Student: A phenylalanine sits beside a strongly acidic helix in this site on HigA, an addiction module antidote protein from Capnocytophaga. What does a nanobody make of that surface?

The target: MARKKLTPFIATTPGEVLKDELIERGLTVTELSSFMGIAPSYIDDIINAKNSIDASIALSLEKALEIPAIFWLNLQSQYDLDSRNIKQKQSIEERDLVLCE

The starting nanobody: EVQLVESGGGLVQAGESLRLSCAASGSISRIYLAGWYRQPPGKQREGVAAILSSGRTNYAESVKGRFAISKANAKNTVYLQMNSLRPEDTAVYYCKVYAGADMYWGQGTQVTVSS

Modelled complex:
């Protein structure tokens, strides 16, 4: 396997952090969703990285978990940047490989 | 005010090991996520390893099996054990920590691996 080609980078999602925090507190998705006034499936989608955390969700998480909204927004922004940088690097490497083929 | 201080970098030969440390100076809230990034010469910064508050870890494929991230909760310190180092691991290594309302970056420590 060529080291230059498509080396994956780690992008830790905000959902992974949220899931770990719920486990630490002994809270379920159902309990969190009930407190936040949103559907449990919405929280599941955040945990599974199908949805991003916007300002409304970040403020609700702040109220529920006493973790500042800006923490969640910063985490989401860093994940988005890391994901874009991984994609950009992979595109450059793929372009080089295609030219050699 | 909190600052992250990386240490443990240096010049080593291929196949050798280094252990990086990242310690918070000052009073810091509970760490939710910490990680190591690196910037090879002339390249973009890339993620290397991360550790969540639960202790669960994630690694870049290029370092799996060679690098190990860990933490000492009582010291608010994060470590990166780097084994079987290769010249392509040459980079400035940065620690990043999410704690409280804030995201902190270290100043970076140089790791140079000669062949």
């Amino acid at each position: 396997m060529a080291r230059k080609k498509l080396t994956p980078f780690i992008a830790t999602t905000p959902g992974e952090v949220l899931k770990d925090e719920l486990i630490e507190r002994g809270l379920t998705v159902t309990e969190l969703s009930s407190f936040m006034g949103i559907a449990p499936s919405y929280i599941d989608d955040i945990i599974n990285a199908k949805n991003s955390i916007d300002a409304s969700i970040a403020l609700s998480l702040e109220k529920a978990l006493e973790i500042p909204a800006i923490f969640w927004l910063n985490l989401q922004s860093q994940y988005d940047l890391d994901s874009r940088n991984i994609k950009q690097k992979q595109s450059i490497e793929e372009r080089d490989l295609v030219l050699c083929e | 005010e909190v600052q992250l201080v990386e240490s443990g970098g240096g010049l080593v030969q291929a196949g050798e090991s280094l252990r990086l440390s990242c310690a918070a100076s000052g009073s810091i809230s509970r760490i939710y996520l910490a990680g190591w990034y690196r910037q090879p010469p002339g390249k973009q910064r890339e993620g290397v390893a991360a550790i969540l508050s639960s202790g669960r870890t994630n690694y870049a494929e290029s370092v799996k099996g060679r690098f190990a991230i860990s933490k000492a909760n009582a010291k608010n310190t994060v470590y990166l054990q780097m084994n079987s180092l290769r010249p392509e691991d040459t980079a400035v290594y940065y620690c990043k920590v999410y704690a409280g309302a804030d995201m902190y970056w270290g100043q970076g420590t140089q790791v140079t691996v000669s062949s």

Tutor: That residue is target Phe71, covered by binder Tyr32 and Tyr98, numbering sequentially along each chain. Binder Arg30 and Arg56 form salt bridges with target Glu21 and Glu16. All structures and binding effects here are computed estimates that only experiments could confirm.

Student: Is the binder with L33I and S54R going to bind worse?

Tutor: No, about equally, by prediction. In CDR1, Ile33 keeps leucine's contact with target Thr12 and adds Val17 and Leu75. In CDR2, Arg54 lies against target Asp20, Ile23 and Glu24 but loses serine's hydrogen bond to Asp20. Gain and loss may cancel. The starting design remains the incumbent, our best so far.

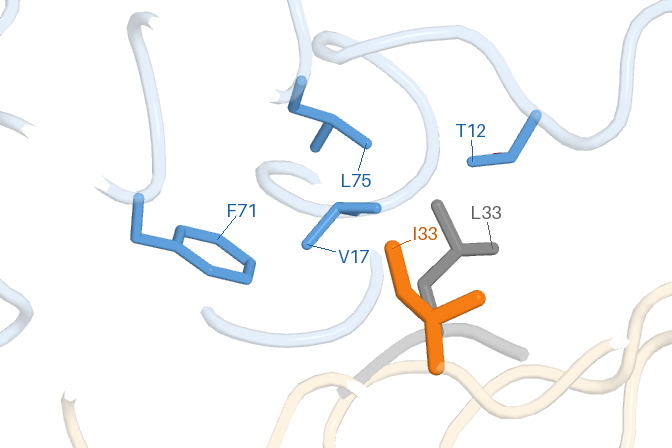
L33I near target Thr12, Val17 and Leu75, with the old side chain gray, the new orange and target residues blue. These views use one predicted model apiece and draw its polar contacts as dashes; the description keeps to bonds found in a majority of the models.

Student: Would L52R with N58M be expected to raise or lower binding?

Tutor: Lower it, most likely. In CDR2, Leu52 rests against target Glu16 and Asp20, while Asn58 only grazes the surface. The variant has no reliable placement, so contacts cannot explain the loss.

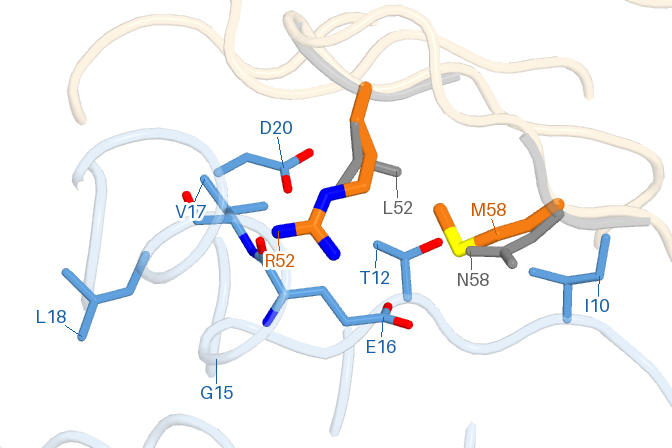
L52R and N58M laid onto the incumbent's pose, near target Thr12, Glu16 and Asp20.

Student: Characterise the effect of L52I with N58H.

Tutor: Unfavourable: predicted binding suffers, and again the placement is uncertain. Isoleucine branches nearer the backbone than leucine and might fit target Glu16 and Asp20 less well, but the histidine could equally be responsible.

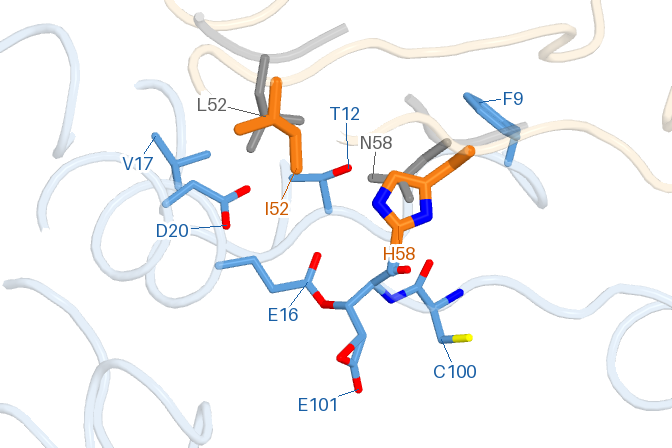
L52I and N58H near target Phe9, Glu16 and Asp20.

Student: Would Y32D with L33W outcompete the incumbent?

Tutor: No, it is predicted to lose, with no dependable bound structure. Binder Tyr32 covers target Glu21, Ile67 and Phe71. Aspartate would remove that ring and bring negative charge near Glu21, while tryptophan might crowd target Thr12. Either could hurt.

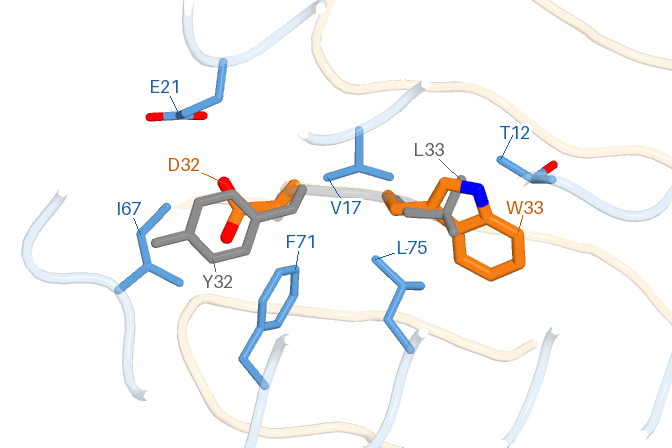
Y32D and L33W laid onto the incumbent's pose, near target Thr12, Glu21, Ile67 and Phe71.

Student: Are K96N and A101V, in CDR3, going to weaken binding?

Tutor: No, the estimate is about level, so the incumbent stays. Asn96 loses lysine's hydrogen bond to target Gln78, and Val101 meets target Pro68 as alanine does. New hydrogen bonds from binder Ser53 and Ser54 to target Asp20 may compensate.

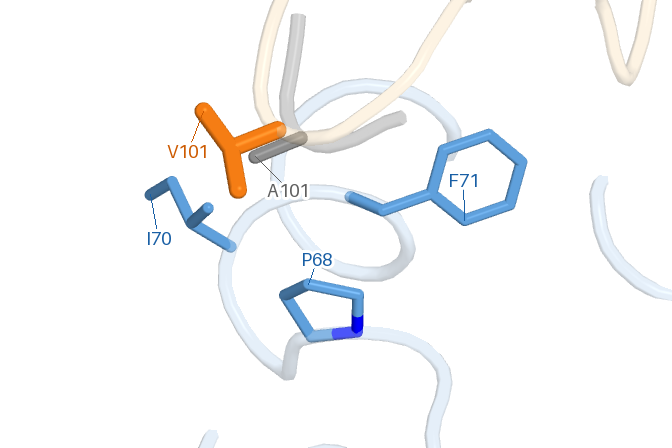
A101V near target Pro68, Ile70 and Phe71.

Student: Should we expect L33V with R56K to raise or lower binding?

Tutor: Raise it, most likely, and both mutations carry forward. Val33 touches target Val17 as well as Thr12, and Lys56 preserves the salt bridge to Glu16. Binder Ala50 now meets target Ala11, and binder Asn58 hydrogen-bonds to Glu16. Smaller side chains may let the loops settle closer, though neither mutation is tested alone.

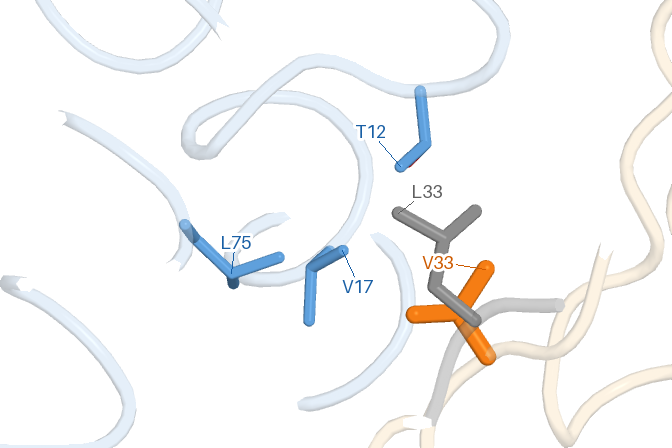
L33V near target Thr12, Val17 and Leu75.

Student: How would you characterise L52Y, S53Y and Y98S together?

Tutor: Strongly unfavourable in the prediction, with no trustworthy placement. Serine removes the ring lying on target Phe71, Asn74 and Leu75, a plausible cost. The effects of the two new CDR2 tyrosines cannot be separated from it.

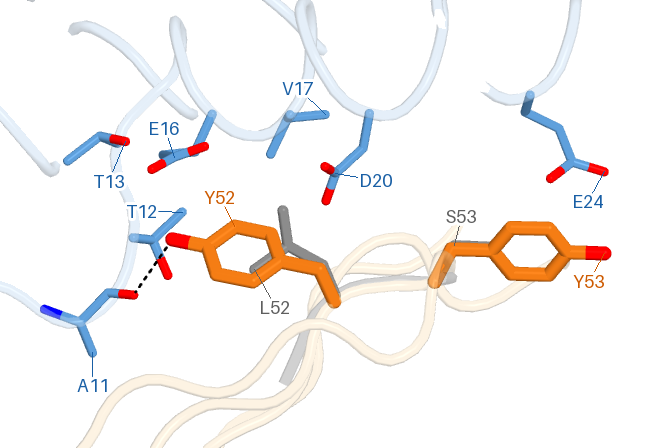
L52Y and S53Y near target Glu16, Asp20 and Glu24.

Student: Would R30T with Y32R beat the incumbent?

Tutor: Plausibly not; they are modelled as evenly matched, and neither mutation is kept. Thr30 gives up salt bridges to target Glu21 and Glu24, but also avoids the like charge of target Arg25. Arg32 still touches target Ile67 and Phe71, so its long side chain may partly substitute for the ring.

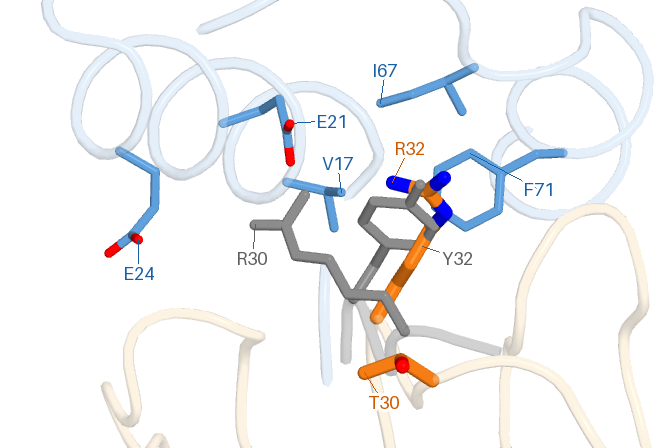
R30T and Y32R near target Glu21, Glu24, Ile67 and Phe71.

Student: Is a variant with R30K, S54R and Y98F going to bind worse?

Tutor: No, about equally as computed, so the incumbent holds. Lys30 retains both salt bridges. Arg54 trades serine's hydrogen bonds for packing along target Asp20, Ile23 and Glu24. Phe98 keeps tyrosine's contacts and adds target Gln78, suggesting the hydroxyl is dispensable. Contacts with target Ala11 are lost, perhaps offsetting any gain.

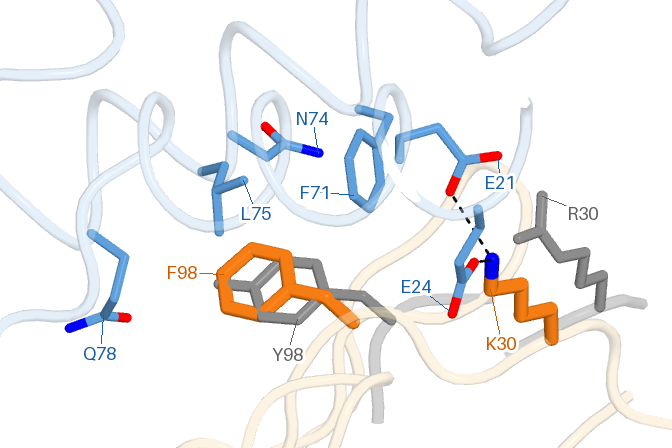
R30K and Y98F near target Glu21, Glu24, Phe71 and Gln78.

Student: Would A50I with L52K raise or lower expected binding?

Tutor: Lower it, most likely by a lot. Binder Ala50 sits against target Ala11, where isoleucine may not fit, and lysine replaces leucine's packing against target Glu16 and Asp20. No reliable structure shows which matters, but adding positive charge near those acids guarantees nothing.

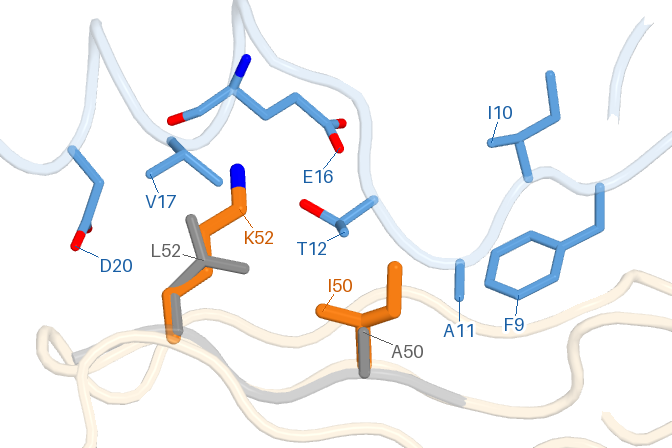
A50I and L52K laid onto the incumbent's pose, near target Ala11, Glu16 and Asp20.

Student: Characterise the step with Y32F, L52I and Y98G.

Tutor: Very unfavourable: modelled binding falls sharply, and the new contacts are uncertain. Phe32 keeps a ring, whereas Gly98 strips one from target Phe71 and Leu75 and may loosen CDR3. Ile52 also appears in an earlier loss, so the blame stays open.

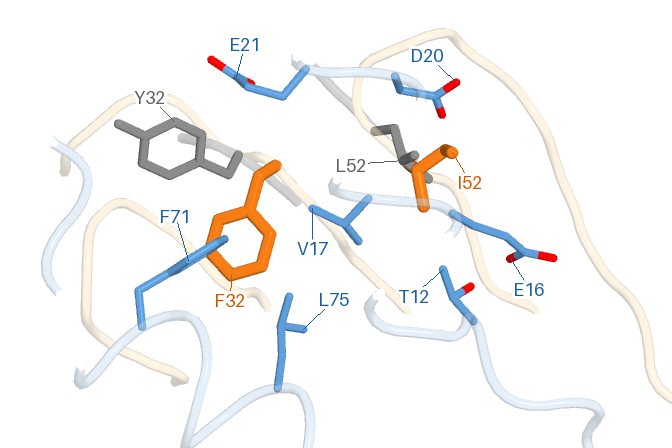
Y32F and L52I near target Glu16, Asp20, Glu21 and Phe71.

Student: Would L52Y, N58S and Y98F outcompete the incumbent?

Tutor: Yes, that is the prediction, and this becomes the incumbent. Tyr52 keeps leucine's contacts, adds target Val17 and hydrogen-bonds to the Ala11 backbone, which leucine's side chain cannot do. Ser58 loses asparagine's bonds to target Ala11 and Glu16. Phe98 stays on target Phe71 and Leu75 while reaching Thr12 and Gln78, and framework Tyr37 gains bonds to target Ala11 and Thr12. The earlier loss involving L52Y probably reflects the residues accompanying it.

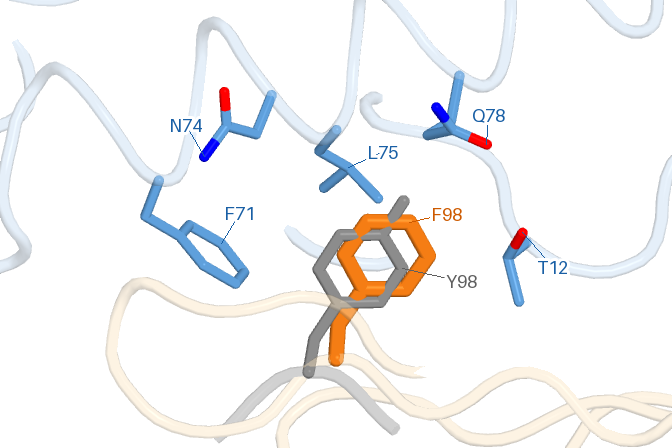
Y98F near target Thr12, Phe71, Leu75 and Gln78.

Student: Is the A50F and K56D variant going to bind worse?

Tutor: Yes, far worse by prediction, with no convincing placement. Aspartate puts a negative charge where lysine pairs with target Glu16, and phenylalanine may crowd target Ala11. Both are plausible causes.

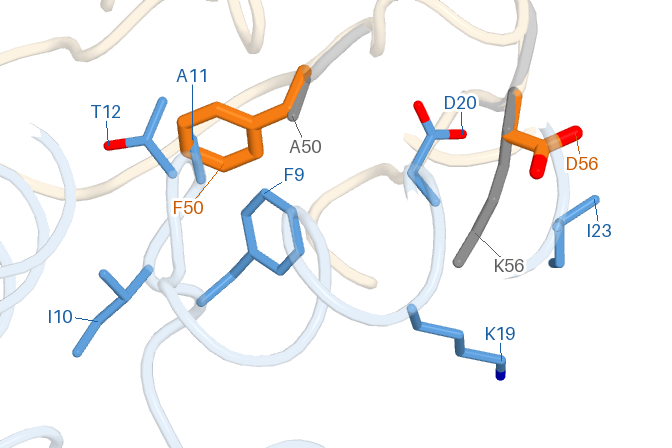
A50F and K56D laid onto the incumbent's pose, near target Ala11, Lys19 and Asp20.

Student: Would S54R with S58N be expected to raise or lower binding?

Tutor: Raise it, most likely, and both are kept. Arg54 gives up serine's hydrogen bonds but forms a salt bridge with target Glu24, absent in its earlier neutral appearances. Restored Asn58 stays against target Phe9 and bonds to the Ile10 and Ala11 backbone. Binder Tyr52 and Ser53 gain hydrogen bonds while Tyr37 loses some, so the benefit may depend on the whole loop.

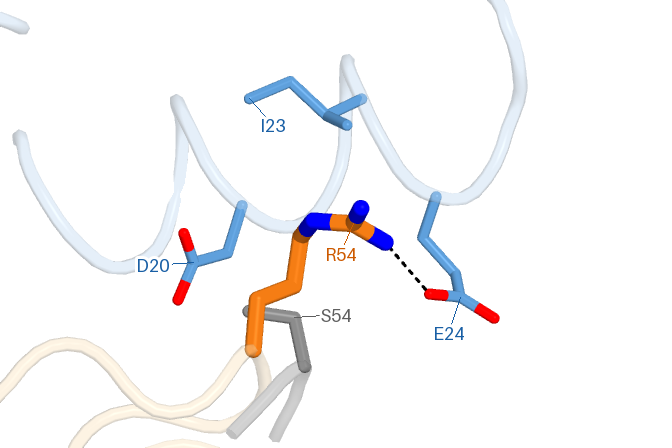
S54R near target Asp20, Ile23 and Glu24.

Student: What is the effect of S29G with Y59Q?

Tutor: Favourable: computed binding improves, giving a new incumbent. Position 29 in CDR1 makes no lasting contact before or after, and position 59 in CDR2 only brushes target Phe9. Binder Lys56 is no longer close to the like charge of target Lys19, but direct contacts do not explain the gain.

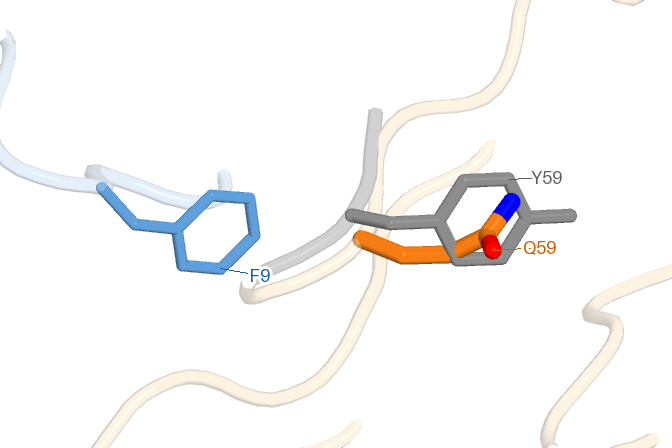
Y59Q near target Phe9.

Student: Would Y32V with Y52L outcompete the incumbent?

Tutor: No, it is expected to lose heavily. Val32 keeps only target Glu21, abandoning Val17, Ile67 and Phe71. Leu52 cannot make tyrosine's hydrogen bonds to the target backbone at Ala11 and Thr13. The binder shifts, and its Tyr37 loses a bond to target Asp82, suggesting that the two replaced rings together help position it.

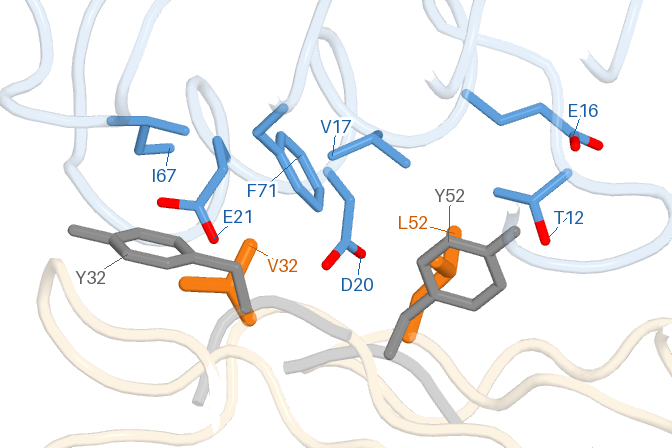
Y32V and Y52L near target Glu16, Val17, Glu21, Ile67 and Phe71.

Student: Which design is best overall?

Tutor: The one carrying S29G, L33V, L52Y, S54R, R56K, Y59Q and Y98F. It is predicted to bind far better than the start, with moderate confidence in its interface.

Its sequence: EVQLVESGGGLVQAGESLRLSCAASGSIGRIYVAGWYRQPPGKQREGVAAIYSRGKTNQAESVKGRFAISKANAKNTVYLQMNSLRPEDTAVYYCKVFAGADMYWGQGTQVTVSS

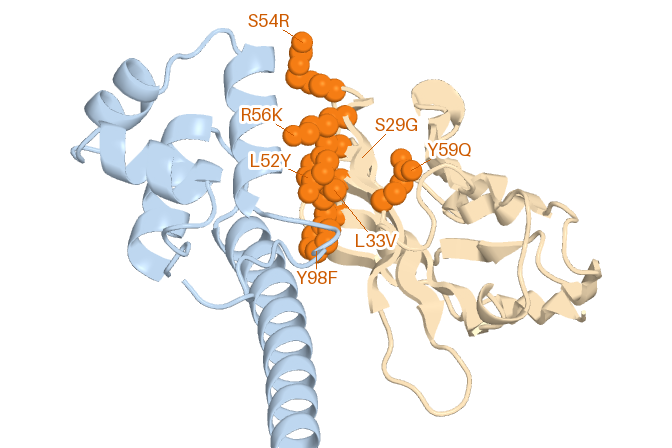
The final complex, with the target pale blue, the binder pale orange and side chains differing from the start as orange spheres.

Student: What does this target want from a binder?

Tutor: The predictions favour aromatic rings at binder positions 32 and 98 over the hydrophobic patch around target Phe71, although arginine at 32 is tolerated in one pairing. They favour a compact valine at 33 against target Thr12 and Val17, with tyrosine at 52 and asparagine at 58 bonding to the target backbone around Ala11. Positive side chains at 54 and 56 suit target Glu24 and Glu16, while those at 30 and 96 look more replaceable.

They argue against bulk at 50, acids at 32 or 56, and small residues at 32 or 98. Every step changes several residues together, so each preference remains an inference.